Researcher: This site includes a tryptophan at the very end of the target chain, a fibronectin type-III domain-containing protein from Clupeocephala fish. The binder is a nanobody.

Target sequence: LLFSTTEFLFTPRGPQMFPCLTYLERNIRVDCEFPATYELPGPYCEYRQDGRLVGSTYPNAVTYVSIEDRRRSNVSLVSPTLCRLTWSPLADEKPFTYTCRVHQGNSWKENSMAVHHSEWSSLKTVRHGFCHW

Starting nanobody: EVQLVESGGGLVQTGDSLRLSCAASGSISTLATMAWFRQAPGKQRELVARVLGDGTANYADFAKVRFTISRDTAKQTVYLQMSSLRPEDTAVYYCAVRDQRGEYWGQGTQVTVSS

How do they meet?

Modeller: All structures and outcomes here are computed predictions, and none is a measurement. Numbering runs sequentially along each chain, with no antibody scheme. The target's terminal Trp133 lies against the nanobody's Thr33, Ala35, Phe37, Ala96 and Arg98. Nearby, target Glu33 and Asp31 form salt bridges with the nanobody's Arg50 and Arg98, respectively. Each candidate is compared with the parent sequence, the best design so far.

Researcher: Take the nanobody's leucine 31 to serine, leucine 52 to phenylalanine, aspartate 54 to serine and glutamine 100 to leucine. Leu31's backbone hydrogen-bonds to target Gln16, Leu52 rests on target Glu33 and Thr81, and the other two make only glancing contact.

Modeller: This candidate scores far below the parent. No reliable pose emerges. The phenylalanine ring may crowd its site, but four simultaneous substitutions leave the cause open.

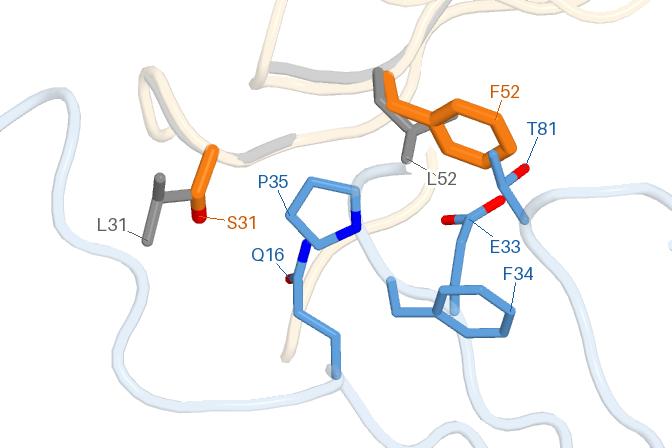
Leucine 52 to phenylalanine and leucine 31 to serine on the parent's pose, near target Gln16, Glu33 and Thr81, with old side chains gray, new ones orange and target residues blue. Here and below, any dashes link polar atoms that lie close in one sampled model; the text goes by what most predictions agree on, which may be fewer bonds.

Researcher: What about aspartate 54 to glutamate with valine 97 to alanine? They graze target Pro35 and Trp133, respectively.

Modeller: Predicted affinity increases, and this becomes the parent. Glu54 packs against Pro35, probably thanks to its extra methylene. Ala97 stays marginal, while the nanobody's Glu103 and Trp105 gain contact with Trp133. Either substitution could be responsible.

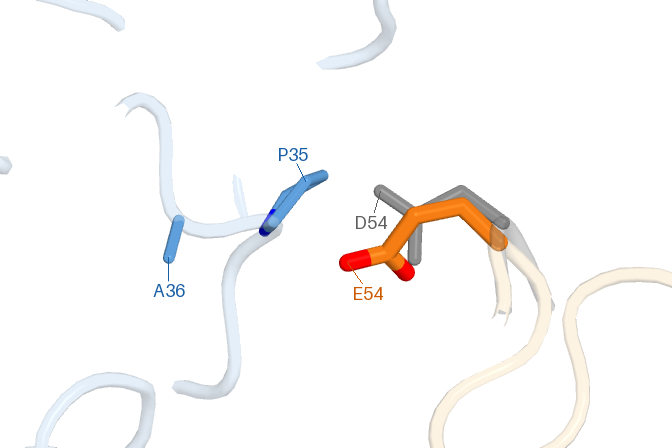
Aspartate 54 to glutamate beside target Pro35 and Ala36.

Researcher: Suppose we change arginine 50 to glycine and glutamate 54 to tyrosine. In this parent, Arg50 hydrogen-bonds to target Ser79, and Glu54 lies on Pro35.

Modeller: Predicted affinity is far lower. The pose shifts, with Gly50 making no lasting contact and Tyr54 spreading over target Gln16 and Glu33 through Pro35, bonding to the Gly14 backbone. These new contacts apparently cannot offset the missing arginine and the rearrangement.

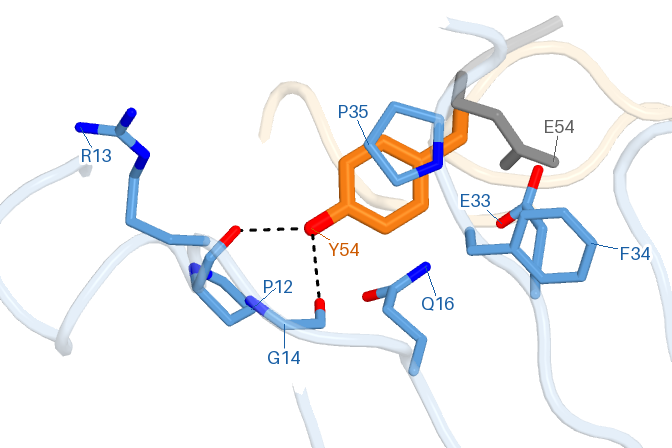
Glutamate 54 to tyrosine near target Gly14, Gln16 and Pro35, with the old binder laid onto the new pose.

Researcher: And asparagine 58 to methionine with aspartate 99 to glutamate? Asn58 hydrogen-bonds to target Ser79 and Thr81, while Asp99 skims target Gln16 and Phe18.

Modeller: The pair is expected to enhance affinity, so both carry forward. Met58 trades those hydrogen bonds for packing on target Pro80, and the nanobody's Arg50 picks up Thr81 and Leu82, though its Trp105 loses Trp133. Glu99 remains peripheral, so my inference is that a flexible nonpolar chain suits the proline ring.

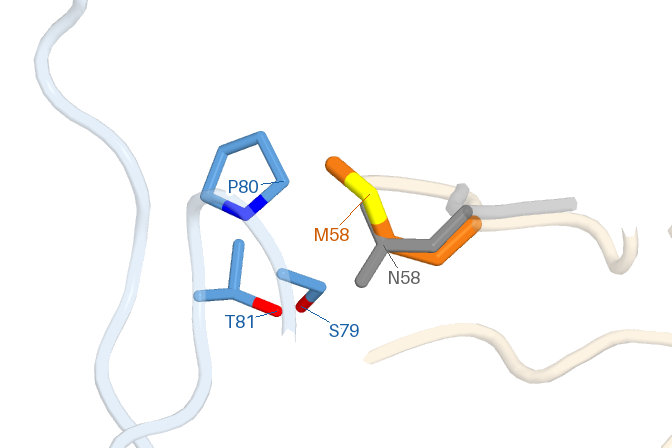
Asparagine 58 to methionine beside target Ser79, Pro80 and Thr81.

Researcher: Consider threonine 33 to arginine and arginine 50 to lysine. Both engage target Glu33 and Trp133, and Arg50 also reaches Ser79, Thr81 and Leu82.

Modeller: Predicted affinity decreases sharply, and the complex has no dependable pose. Lysine preserves the charge, so I suspect the long arginine, which must fit where a small threonine sits between Glu33 and Trp133.

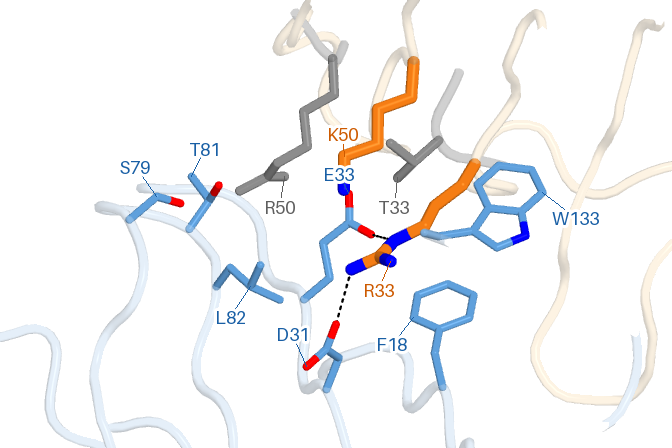
Threonine 33 to arginine and arginine 50 to lysine near target Glu33, Thr81 and Trp133.

Researcher: How does glutamate 54 to tyrosine fare with glutamate 103 to aspartate? Glu54 contacts target Pro35, while Glu103 hydrogen-bonds to target His132 and leans on Trp133.

Modeller: It scores far below the parent, with no trustworthy placement. Aspartate may be too short to reach His132. However, both candidates containing Tyr54 fall, making bulk there another suspect.

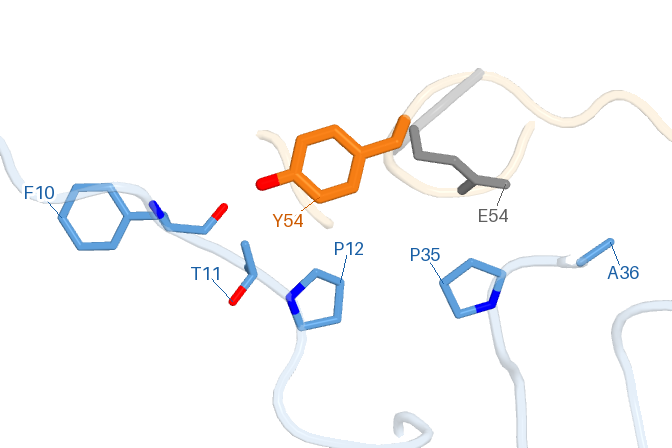
Glutamate 54 to tyrosine on the parent's pose, near target Pro12, Pro35 and Ala36.

Researcher: Now methionine 34 to isoleucine, glutamate 54 to leucine, glutamate 99 to tyrosine and glutamine 100 to tyrosine. Apart from Glu54 on Pro35, these only brush the target, at Trp133, Gln16 and Phe18.

Modeller: Together they are expected to reduce affinity greatly. The pose moves, and Leu54 covers much the same patch as Tyr54, while the other three contribute little contact. The nanobody's Leu31 loses its bond to Gln16, and its Arg98 stops packing on target Asp31. A bulky hydrophobic residue at 54 may pull the binder out of register.

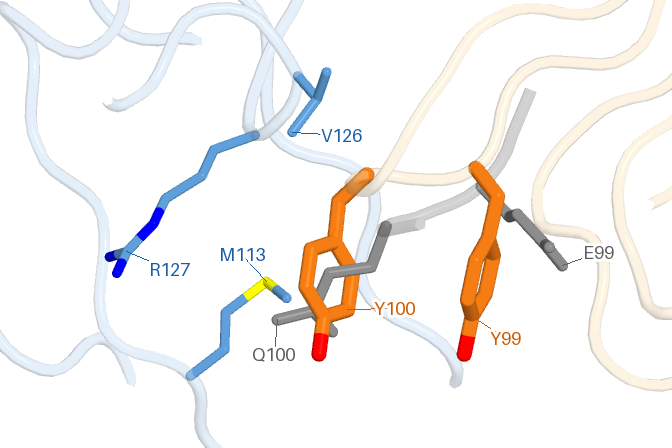
Glutamine 100 to tyrosine and glutamate 99 to tyrosine near target Met113, Val126 and Arg127, with the old binder laid onto the new pose.

Researcher: What happens with leucine 52 to phenylalanine and glutamate 99 to aspartate? Leu52 sits on target Glu33 and Thr81, and Glu99 is at the fringe, by Gln16 and Phe18.

Modeller: Predicted affinity is much lower, and the pose is unresolved. Asp99 merely restores a residue that earlier parents accommodate, which points to Phe52. Its rigid ring is probably too large for leucine's space.

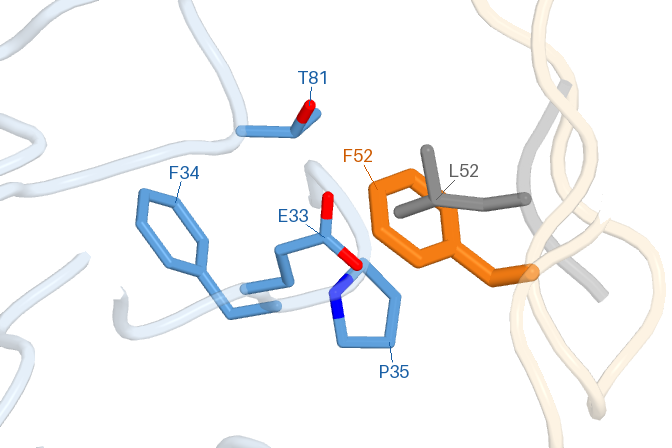
Leucine 52 to phenylalanine among target Glu33, Phe34, Pro35 and Thr81.

Researcher: Take alanine 96 to serine and glutamine 100 to arginine. Ala96 packs against target Trp133, while Gln100 hardly reaches Gln16 and Phe18.

Modeller: Predicted affinity is essentially unchanged, and the parent stays. Ser96 keeps the packing and adds a hydrogen bond to Trp133, while Arg100 only grazes target Phe18 and Val126. Serine seems small enough to fit, though its bond brings no evident gain.

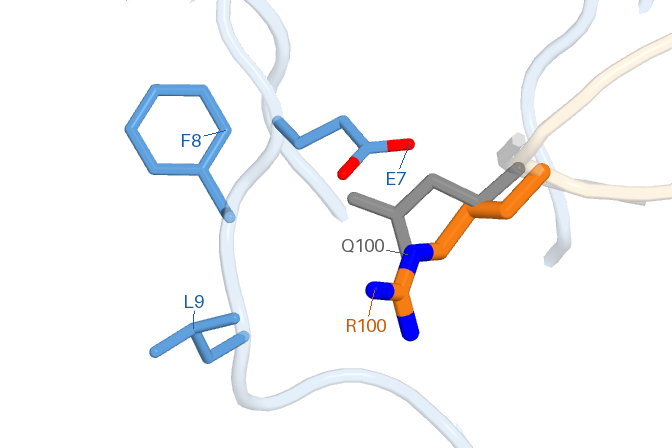
Glutamine 100 to arginine with target Glu7, Phe8 and Leu9.

Researcher: And arginine 98 to tyrosine with glutamine 100 to histidine? Gln100 is peripheral. Arg98 forms salt bridges with target Asp31 and Glu33 and lies against Phe18 and Trp133.

Modeller: This candidate scores far below the parent and has no convincing pose. Arginine can pair with acids while stacking against aromatic rings. Tyrosine lacks the charge, which is the likeliest explanation.

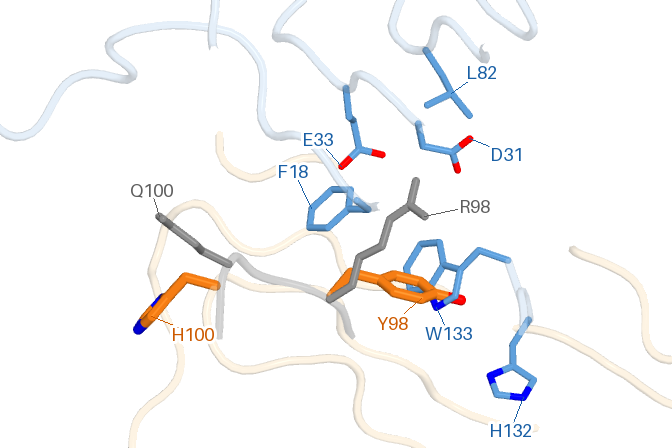
Arginine 98 to tyrosine and glutamine 100 to histidine on the parent's pose, near target Phe18, Asp31, Glu33 and Trp133.

Researcher: Consider alanine 96 to tyrosine, arginine 98 to leucine, glutamine 100 to leucine and glutamate 103 to asparagine. All but Gln100 contact target Trp133, with Arg98 also holding the two acids and Glu103 holding His132.

Modeller: Predicted affinity decreases steeply, and no pose can be trusted. Leu98 cannot form salt bridges, and Tyr96 may occupy space that Trp133 needs. These effects cannot be separated here.

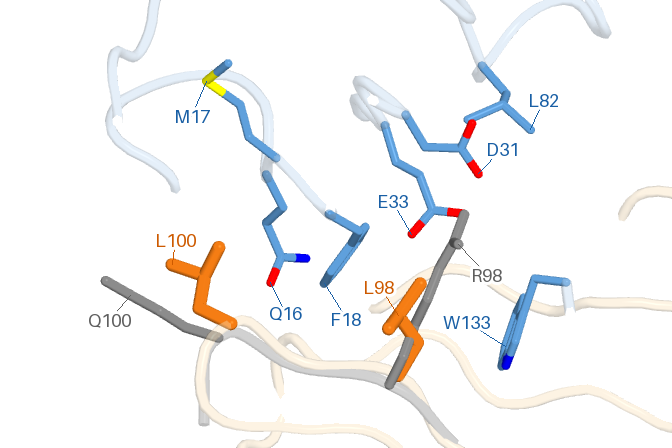
Arginine 98 to leucine and glutamine 100 to leucine on the parent's pose, near target Phe18, Asp31, Glu33 and Trp133.

Researcher: What about leucine 31 to isoleucine and alanine 96 to leucine? Leu31 touches target Pro12 and bonds through its backbone to Gln16, and Ala96 supports Trp133.

Modeller: They are expected to reduce affinity substantially, and the binding geometry becomes uncertain. Overfilling the tryptophan's pocket would fit the results with alanine, serine and tyrosine at 96, although isoleucine's branching near the backbone could also matter.

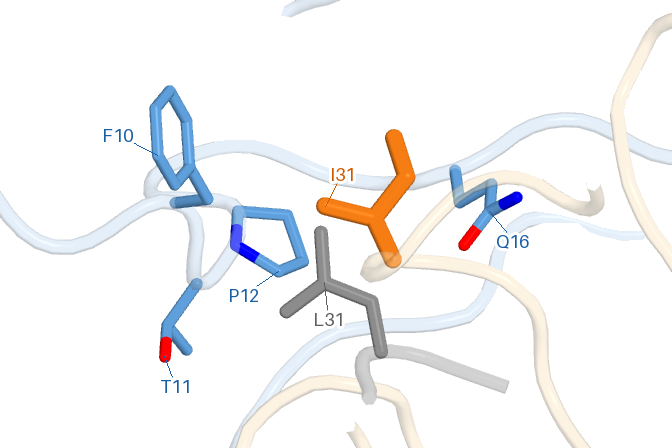
Leucine 31 to isoleucine near target Phe10, Pro12 and Gln16.

Researcher: Suppose we combine threonine 30 to isoleucine, leucine 31 to alanine, threonine 33 to alanine and leucine 52 to phenylalanine. Thr30 has no stable contact, Leu31 meets target Pro12 and Gln16, Thr33 hydrogen-bonds to target Glu33, and Leu52 rests on Glu33 and Thr81.

Modeller: Predicted affinity is far lower, without a credible pose. Ala33 lacks the hydroxyl for that hydrogen bond, but Phe52 could suffice as the cause, since every candidate carrying it behaves this way.

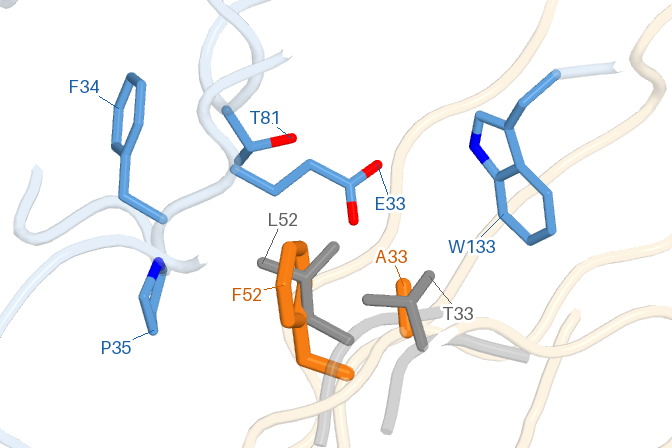
Leucine 52 to phenylalanine and threonine 33 to alanine near target Glu33, Thr81 and Trp133.

Researcher: Now threonine 33 to serine, arginine 50 to lysine, glutamate 54 to serine and threonine 56 to glutamine. Thr33 and Arg50 hold target Glu33, Glu54 lies on Pro35, and Thr56 skims Ala36, Tyr38 and Thr81.

Modeller: This candidate scores above the parent and replaces it. Ser33 keeps the hydrogen bond to Glu33, Lys50 keeps the salt bridge and the bond to Thr81, and Ser54 still meets Pro35. Gln56 packs on Pro35 and Ala36 and bonds to the Ala36 backbone. Its longer reach plausibly helps, though nothing isolates it. Lys50 is evidently acceptable, strengthening the earlier suspicion of Arg33.

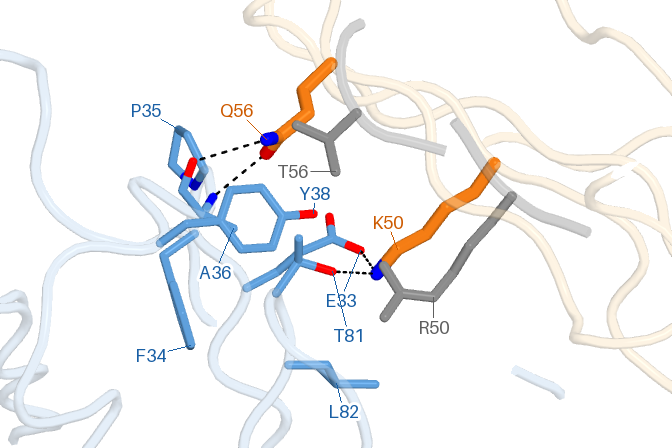
Arginine 50 to lysine and threonine 56 to glutamine near target Glu33, Pro35, Ala36 and Thr81.

Researcher: How about serine 54 to glycine and alanine 97 to glycine? Ser54 packs on target Pro35, and Ala97 just brushes Trp133.

Modeller: Predicted affinity decreases. Gly54 loses hold of Pro35, while Gly97 remains marginal. The missing contact may explain it, and two glycines could also loosen the loops.

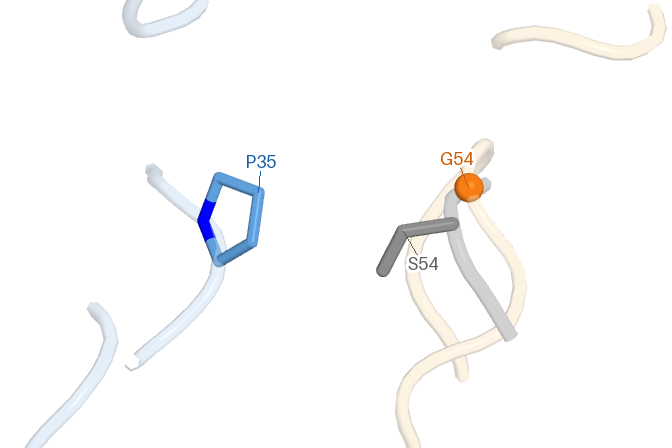
Serine 54 to glycine beside target Pro35.

Researcher: Take methionine 58 to serine and glutamine 100 to lysine. Met58 covers target Pro80 and Thr81, while Gln100 grazes Phe18 and His128.

Modeller: The result scores far below the parent. Ser58 scarcely reaches target Ser79 and Thr81, Lys100 makes no stable contact, and the nanobody's Leu52, Ser54 and Arg98 each lose some packing. Since a positive charge at 100 seems tolerated earlier, losing methionine is the likelier cause.

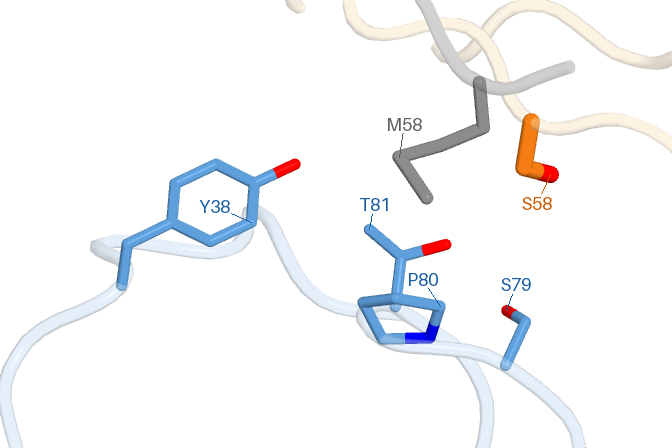
Methionine 58 to serine near target Ser79, Pro80 and Thr81.

Researcher: And glutamate 99 to leucine with arginine 101 to phenylalanine? They lightly touch target Phe18 and Arg127, respectively.

Modeller: Predicted affinity is much lower. Leu99 still only grazes Phe18, and Phe101 finds no steady partner. The contacts do not explain a drop this large.

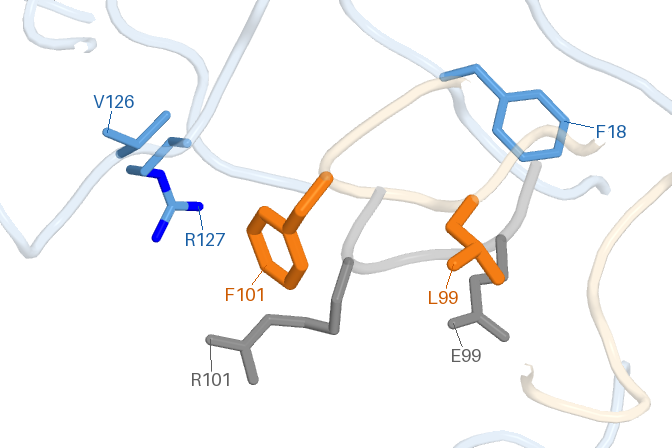
Arginine 101 to phenylalanine and glutamate 99 to leucine near target Phe18, Val126 and Arg127.

Researcher: Which design comes out best overall?

Modeller: The one carrying Ser33, Lys50, Ser54, Gln56, Met58, Ala97 and Glu99. It scores far above the starting nanobody, with a confidently predicted interface.

Its sequence: EVQLVESGGGLVQTGDSLRLSCAASGSISTLASMAWFRQAPGKQRELVAKVLGSGQAMYADFAKVRFTISRDTAKQTVYLQMSSLRPEDTAVYYCAAREQRGEYWGQGTQVTVSS

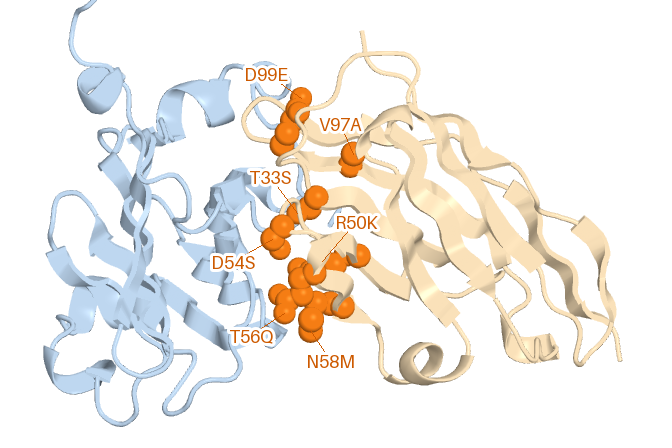
The final complex, with the target pale blue, the binder pale orange and side chains that differ from the start as orange spheres.

Researcher: What does this target want from a binder?

Modeller: The predictions favor a pocket for target Trp133, lined by the nanobody's small Ala35 and Ala96 and aromatic Phe37 and Trp105, with Glu103 alongside target His132. For target Asp31 and Glu33, they favor arginine at binder position 98, a positive side chain at 50 and a small hydroxyl-bearing one at 33. Along target Pro35 and Ala36, they favor leucine at 52, serine or glutamate at 54 and glutamine at 56, with methionine at 58 covering target Pro80.

They disfavor bulk at binder positions 33 and 96, phenylalanine at 52, glycine or large hydrophobic residues at 54, and removing the charge at 50 or 98. Hydrophobic substitutions at 99 to 101 also appear only in much lower-scoring candidates. Because substitutions come in groups, each preference remains an inference.